Designing a Minibinder Against a Class I SAM-Dependent Methyltransferase

The target is a class I SAM-dependent methyltransferase from Nesterenkonia, one of a family of enzymes that transfer methyl groups from S-adenosylmethionine. The binder is a minibinder of 85 residues.

Target sequence: MASDDRQLISQWAESLTGCVVDAGCGPGHWTQLLYEIGVDVVGIDMVAEFVESAKERFPSTPFEVGDFRSLPFEDMQLGGILAWYSTIHIPPTEMPAVLDEFVRCLQPGGSLLMGFFSGEHIDKFNHAIAPAYFWPPDQLREELSQRGLSTGRVQTRHDLGSRPHGALWATKSPQKSCQFHTNHQIKGAKAWS

Starting binder sequence: GKEEIIRVFAKALEVFDRNKDEDEINEELKELIEEVLELLKEFADERGSDEESYYELDIAEDIFYRGSSDSIEEALEILMFLIIR

Every structure and outcome below was computed; no laboratory measurement of affinity supports any of them. Each variant is compared with the reference, the best design so far, and its swaps are carried forward only if it is predicted to bind better.

The first variant was Ala10Val + Glu56Gln. Ala10, on the binder's first helix, lay against target Glu49, while Glu56, on the third helix, came only marginally near target Gly161, Ser162 and Arg163. The pair was predicted to make the binder stickier toward the target, and both swaps entered the reference. Val10 now rested on target Phe50 and Ser53, and the side chain of Gln56 hydrogen-bonded to the backbone of Gly161. The larger nonpolar side chain beside Phe50 probably helped, though the two swaps were not separated.

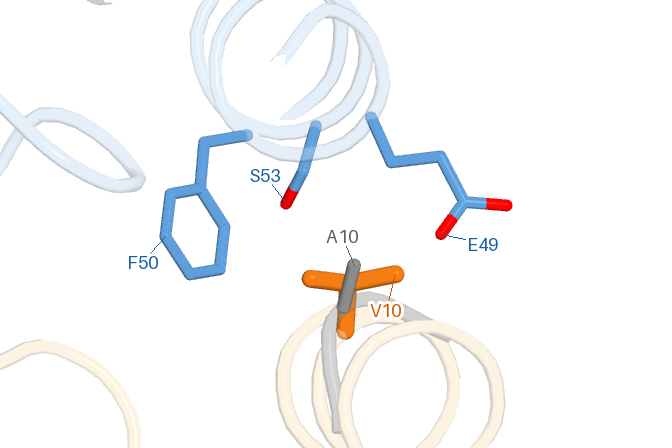
The swap Ala10Val, with the old side chain in gray, the new one in orange and target residues Glu49, Phe50 and Ser53 in blue. In every panel, a dashed line is a polar contact in that particular model; the description keeps to bonds found in a majority of the models.

Next came Gly48Asn alone, in the loop after the second helix. Gly48 used its backbone to hydrogen-bond with target Asn126. The binder with Asn48 was expected to bind about as avidly as the reference, which therefore kept Gly48. The same backbone hydrogen bond remained, and the new side chain made no recorded contact of its own, which probably explains the small effect.

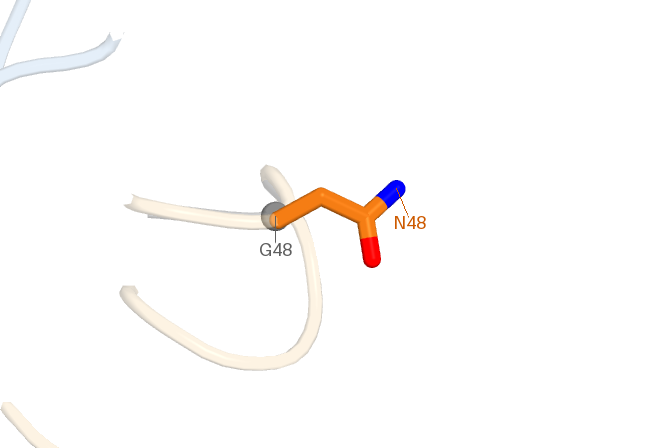
The swap Gly48Asn, with no target residue close enough to be drawn.

The following variant was Leu13Phe + Phe43Arg + Leu82His. Leu13, on the first helix, packed against target Pro27 and Arg57; Phe43, on the second, against Ile129; and Leu82, on the fourth, against Ala128. With these swaps, recognition of the target was predicted to deteriorate, and the reference stood. Phe13 kept its predecessor's contacts, and Arg43 still touched Ile129 while its side chain hydrogen-bonded to that residue's backbone. His82, however, had only marginal contact with target His127 and Arg163. Exchanging a nonpolar side chain for a more polar one beside Ala128 may have contributed, but the three swaps cannot be judged separately.

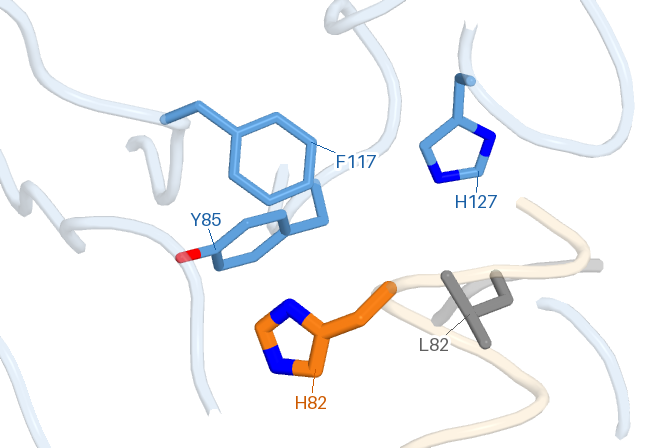
The swap Leu82His, with the old binder laid onto the new pose and target residues Tyr85, Phe117 and His127 drawn.

Ala12Ser + Leu13Ile altered two neighbors on the first helix. Ala12 had no steady contact with the target, and Leu13 packed against Pro27 and Arg57. In the modelled complex this variant bound about as favorably as the reference, so neither swap was kept. Ser12 still touched nothing steadily, and Ile13 met the same two target residues. Leucine and isoleucine are similar in size and polarity, which fits the result.

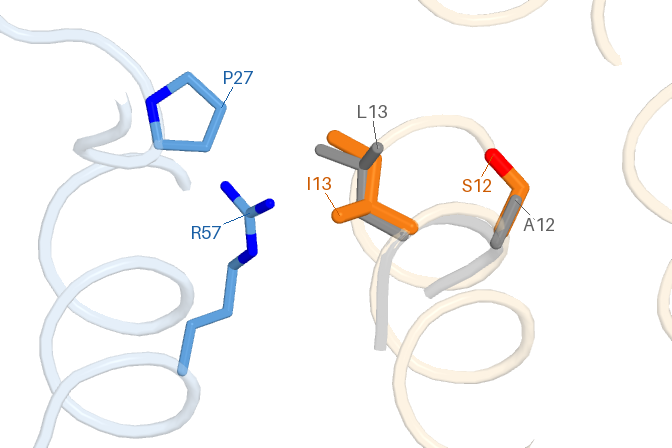
The swaps Leu13Ile and Ala12Ser, with target residues Pro27 and Arg57 drawn.

Asp50Lys + Ser53Glu + Glu77Arg changed charge at three places. Asp50, in the loop before the third helix, formed a salt bridge with target Arg163 and a backbone-to-backbone hydrogen bond with Asn126. Ser53, on the third helix, hydrogen-bonded through its side chain to Arg163 and to the backbone of Ala128. Glu77, on the fourth, did the same to the backbone of Met1. Relative to the reference, the variant was predicted to be a far poorer binder, and the swaps were dropped. Lys50 and Arg77 had no steady contact with the target. Glu53 gained a salt bridge with Arg163, but the modelled hydrogen bond from Gly48 to Asn126 was also gone. A positive lysine in place of Asp50, near positive Arg163, is a likely part of the problem.

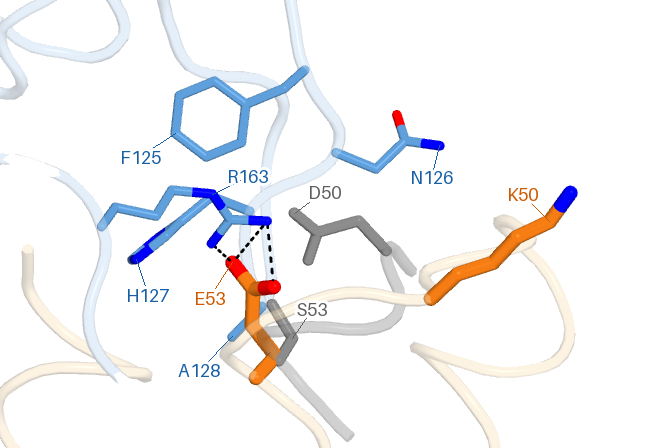
The swaps Ser53Glu and Asp50Lys, with target residues Phe125, Asn126, His127, Ala128 and Arg163 drawn.

Ile6Leu + Glu14Ala + Leu40Ala + Glu77Val followed. Ile6, on the first helix, packed against target Val47 and Phe50. Glu14, further along it, sat close to Glu56 of the target, which has the same charge. Leu40, on the second helix, was only marginally near Ile129, and Glu77 hydrogen-bonded to the backbone of Met1. Together these swaps were predicted to make the binder much less sticky toward the target, and the reference was unchanged. The model did not settle on a trustworthy arrangement, so there are no new contacts to explain the drop or to single out a swap.

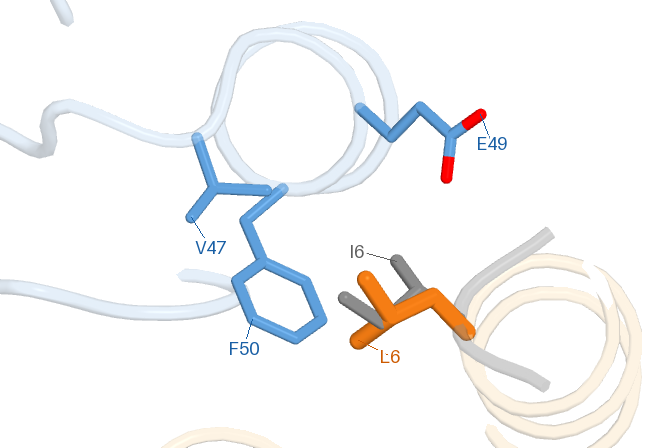
The swap Ile6Leu, with target residues Val47, Glu49 and Phe50 drawn.

Arg7Phe + Asp50Gly + Leu82Ile + Ile83Ser touched both ends of the chain and the loop between. Arg7 was marginally near target Glu49, and Ile83 marginally near Phe50 and Ile129. Asp50 held its salt bridge with Arg163, and Leu82 packed against Ala128. The binder with these swaps was expected to bind far less avidly than the reference, and none was adopted. Again the pose was too uncertain to read contacts from. Glycine has no charge to pair with Arg163, a plausible part of the loss, but four swaps were made at once.

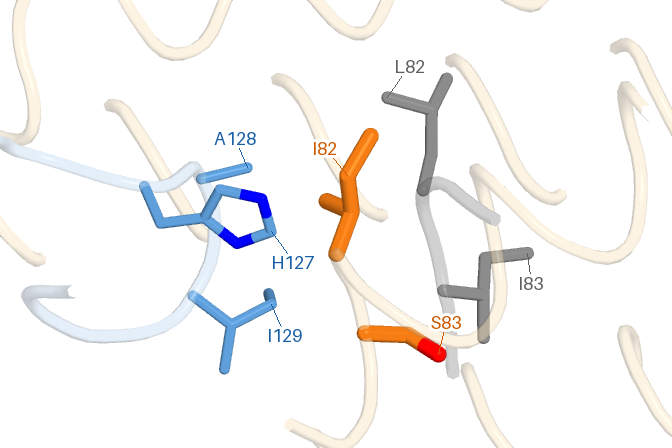
The swaps Leu82Ile and Ile83Ser, with target residues His127, Ala128 and Ile129 drawn.

Ser49Ala was made alone, in the loop after the second helix. The side chain of Ser49 hydrogen-bonded to the backbone of target Ala128. With alanine here, recognition of the target was predicted to improve, and Ala49 joined the reference. The hydrogen bond disappeared, leaving Ala49 in slight contact with Asn126, His127 and Ala128. The contacts do not explain the gain, although the swap itself is clearly responsible for it in the prediction.

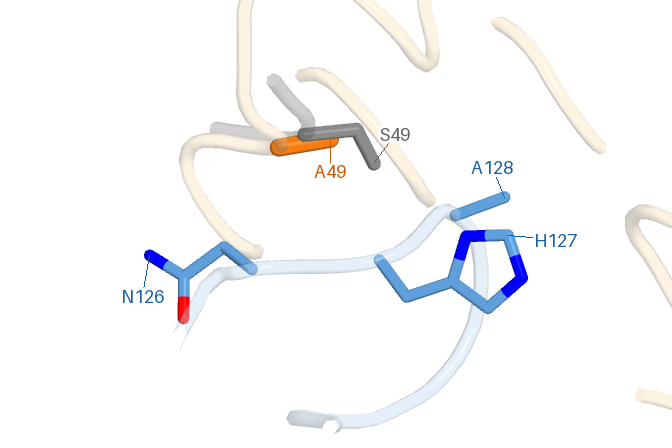
The swap Ser49Ala, with target residues Asn126, His127 and Ala128 drawn.

Leu13Lys + Tyr55Asn + Leu82Phe came next. Leu13 packed against target Pro27 and Arg57, Tyr55 on the third helix against Gly161, and Leu82 against Ala128. In the modelled complex this variant bound far less favorably than the reference, which was retained. Lys13 lost Pro27 and sat near Arg57, Asn55 had no steady contact, and Phe82 packed against His127 instead of Ala128. Like charges at Lys13 and Arg57 probably hurt, though the other two swaps may have contributed.

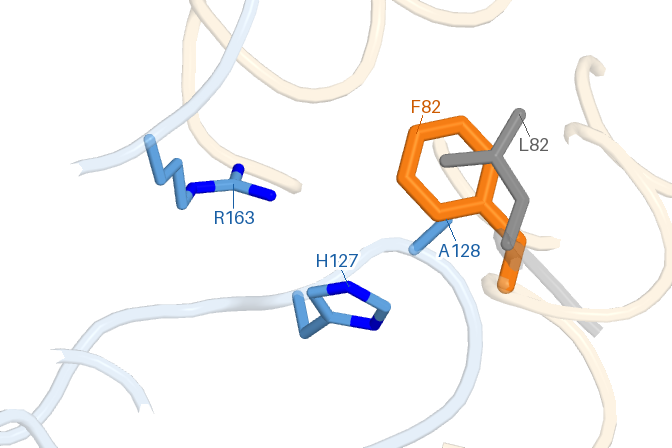
The swap Leu82Phe, with target residues His127, Ala128 and Arg163 drawn.

Phe43His + Glu52Val + Arg85Gln spanned the second helix, the third helix and the tail. Phe43 packed against target Ile129, and Glu52 against Arg163. Arg85 packed against Tyr85 of the target, its side chain hydrogen-bonded to the backbones of Gly24 and Trp84, and its own backbone bonded to His89 and His127. Relative to the reference, the variant was predicted to be a better binder, and all three swaps were carried forward. His43 kept its place against Ile129 and added a side-chain hydrogen bond to that residue's backbone. Val52 reached Ser162 as well as Arg163, while Gln85 made only slight contacts. Histidine's mix of aromatic and polar character may suit Ile129, but the gain belongs to the set.

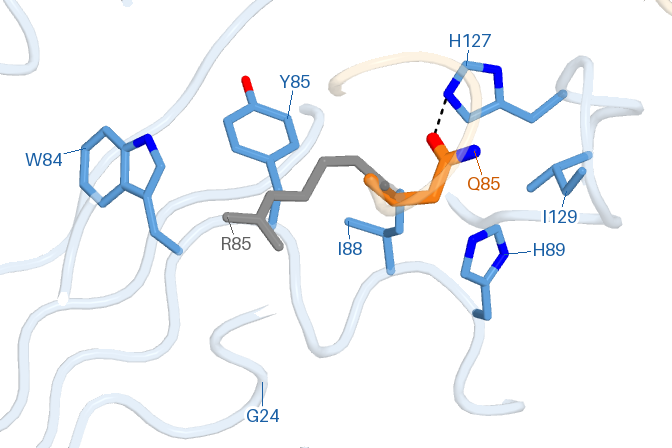
The swap Arg85Gln, with target residues Gly24, Trp84, Tyr85, Ile88, His89, His127 and Ile129 drawn.

Glu3Gln + Glu14Leu + Arg18Lys + Ile84Val came next. Glu3 and Arg18, on the first helix, had no steady contact; Glu14 was marginally near target Ser53 and Glu56; and Ile84, on the fourth helix, packed against Pro27 and Phe50. The set was predicted to make the binder stickier toward the target, and it entered the reference whole. Gln3 still touched nothing steadily, and Val84 kept its predecessor's contacts. Leu14 packed against Glu56 and Arg57, and Lys18 formed a salt bridge with Glu56. Removing a negative charge near Glu56 and adding an opposite-charge pair probably helped, but the swaps were not tested apart.

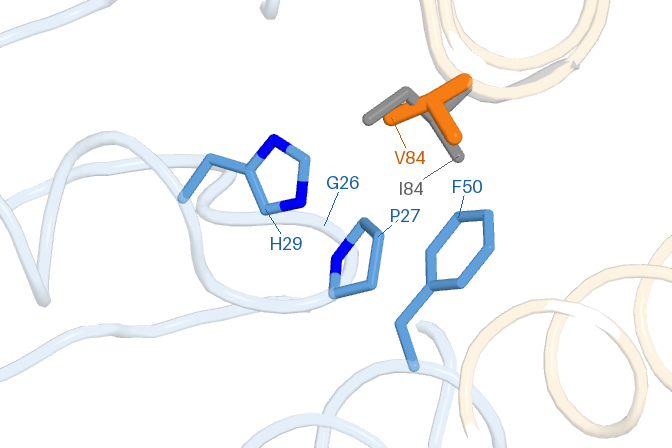
The swap Ile84Val, with target residues Gly26, Pro27, His29 and Phe50 drawn.

Lys2Val + Asp45Glu + Arg47Thr followed. Lys2, on the first helix, packed against target Ile129, and Asp45, on the second, had no steady contact. Arg47, near the end of the second helix, packed against Ile129 and Ala130, and its side chain hydrogen-bonded to the backbones of His127 and Ala128. This binder was expected to bind about as avidly as the reference, so the swaps were set aside. Val2 still packed against Ile129 and Glu45 touched nothing steadily, while the shorter Thr47 was only marginally near Asn126 and Ala128. The contacts lost at position 47 do not explain why so little changed.

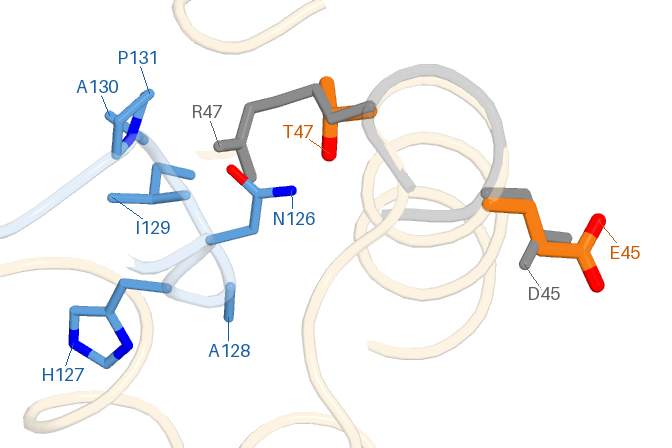
The swaps Arg47Thr and Asp45Glu, with target residues Asn126, His127, Ala128, Ile129, Ala130 and Pro131 drawn.

Lys18Arg + His43Phe + Ala44Met changed the first two helices. Lys18 formed the salt bridge with target Glu56, His43 packed against and hydrogen-bonded to Ile129, and Ala44 was marginally near Ala128. With these swaps, recognition of the target was predicted to deteriorate badly, and the reference stayed as it was. No reliable pose emerged, so the contacts cannot assign blame. Arg18 preserves the positive charge and Phe43 restores the starting residue, which leaves the much larger Met44 as one suspect, not an established cause.

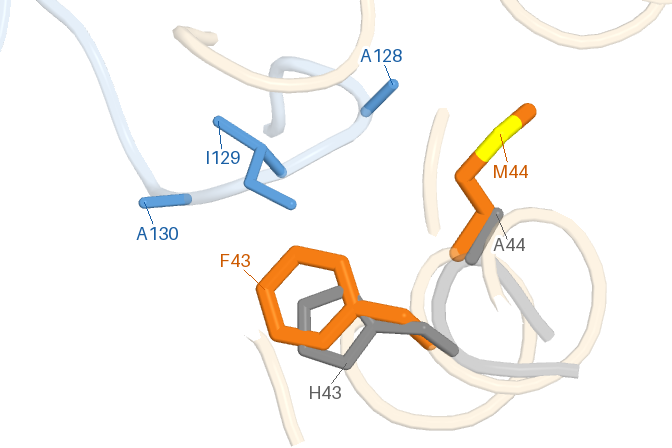
The swaps His43Phe and Ala44Met, with the variant laid onto the earlier design's pose and target residues Ala128, Ile129 and Ala130 drawn.

Ile6Met + Ala44Gly + Val84Met + Gln85Met put three methionines into the binder. Ile6 packed against target Val47 and Phe50, Ala44 was marginally near Ala128, and Val84 packed against Pro27 and Phe50. Gln85 packed against Tyr85 and hydrogen-bonded through its backbone to His127. In the modelled complex the variant bound far less favorably than the reference, and nothing was kept. Met6 held Phe50 but lost Val47, Gly44 had no steady contact, and Met84 and Met85 repeated the old contacts. Binder Met80 also lost its packing against Pro27. Poorer nonpolar packing may be part of the reason, but these changes seem modest beside the size of the predicted loss.

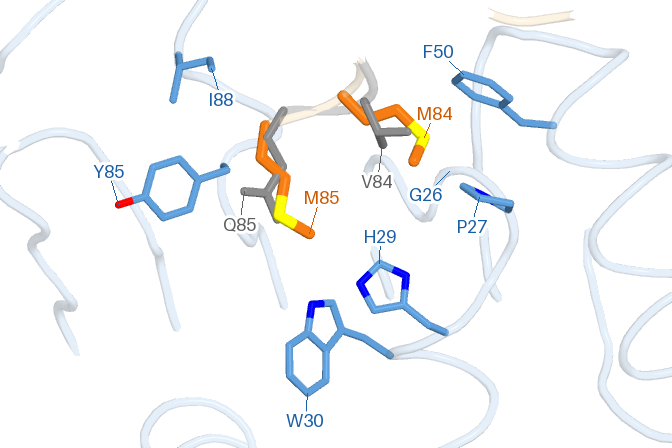
The swaps Gln85Met and Val84Met, with target residues Gly26, Pro27, His29, Trp30, Phe50, Tyr85 and Ile88 drawn.

Asp23Pro + Ile33Val + Arg66Glu changed a loop, the second helix and the third. None of the three old residues had a steady contact with the target. Relative to the reference, the variant was predicted to be an equivalent binder, so it was not adopted. The new residues made no steady contact either, which probably accounts for the small effect.

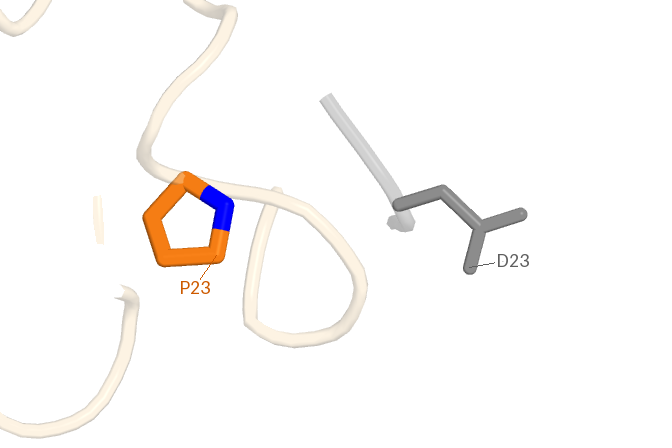
The swap Asp23Pro, with the old binder laid onto the new pose and no target residue close enough to be drawn.

Val36Ala + Arg47Thr returned to the second helix. Val36 had no steady contact, while Arg47 again packed against target Ile129 and Ala130 and hydrogen-bonded to the backbones of His127 and Ala128. The pair was predicted to make the binder no more or less sticky toward the target, and the reference remained. Ala36 touched nothing steadily, and Thr47 was only marginally near Asn126 and Ala128. The side chain of Ser53 gained a hydrogen bond to the backbone of Asn126, which may have offset part of the loss.

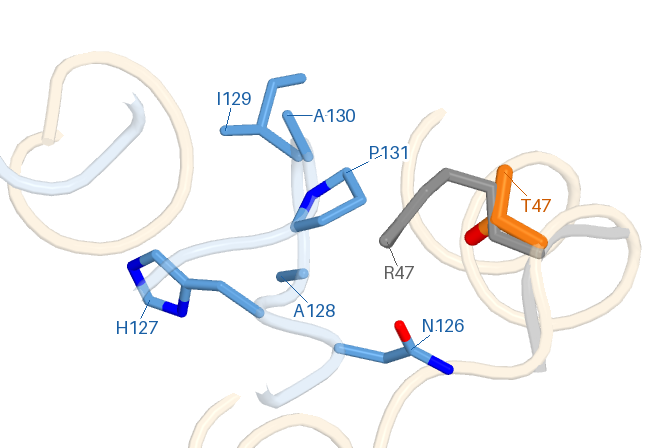
The swap Arg47Thr, with target residues Asn126, His127, Ala128, Ile129, Ala130 and Pro131 drawn.

The best design overall is therefore the reference that took in Glu3Gln + Glu14Leu + Arg18Lys + Ile84Val, on top of Ala10Val, Glu56Gln, Ser49Ala, Phe43His, Glu52Val and Arg85Gln. It is predicted to bind far better than the starting design.

Final binder sequence: GKQEIIRVFVKALLVFDKNKDEDEINEELKELIEEVLELLKEHADERGADEVSYYQLDIAEDIFYRGSSDSIEEALEILMFLIVQ

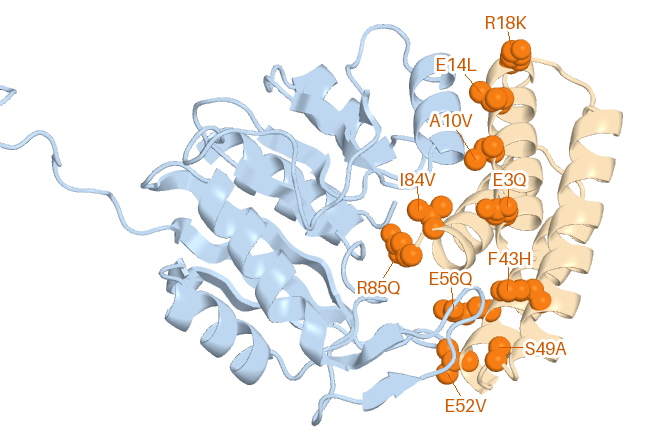
The whole final complex, with the target in pale blue, the binder in pale orange and the side chains that differ from the start shown as orange spheres.

What this target wants from a binder, as far as the predictions show, begins with a nonpolar face on the first and fourth helices. They favor isoleucine at position 6 against Val47 and Phe50, valine at 10 against Phe50 and Ser53, leucine or isoleucine at 13 against Pro27 and Arg57, and valine or isoleucine at 84 against Pro27 and Phe50. Leucine at 82 suits Ala128; histidine, isoleucine and phenylalanine there all appeared in weaker variants, though always with other swaps. Lysine at 13 and methionine at 6 or 84 are best avoided, with the same caution.

Charge should complement the target. Aspartate at 50 pairs with Arg163, and both variants that removed it were predicted to be far weaker. Near Glu56, the predictions favor leucine at 14 and lysine at 18 over a negative side chain at 14. On the 126 to 130 loop, histidine at 43 can both pack against Ile129 and hydrogen-bond to its backbone, while alanine at 49 is the one improvement isolated to a single swap. At Gly161, tyrosine at 55 supplies packing and is better not exchanged for asparagine.

Contacts alone are an imperfect guide: threonine at 47 gave up several yet was predicted to cost little in two variants, and alanine at 49 helped while losing a hydrogen bond. Positions without steady contact, such as 12, 23, 33, 36, 45 and 66, offered no clear gain from the swaps tried. Most of the other lessons come from swaps made together, so they are best treated as leads to test one at a time.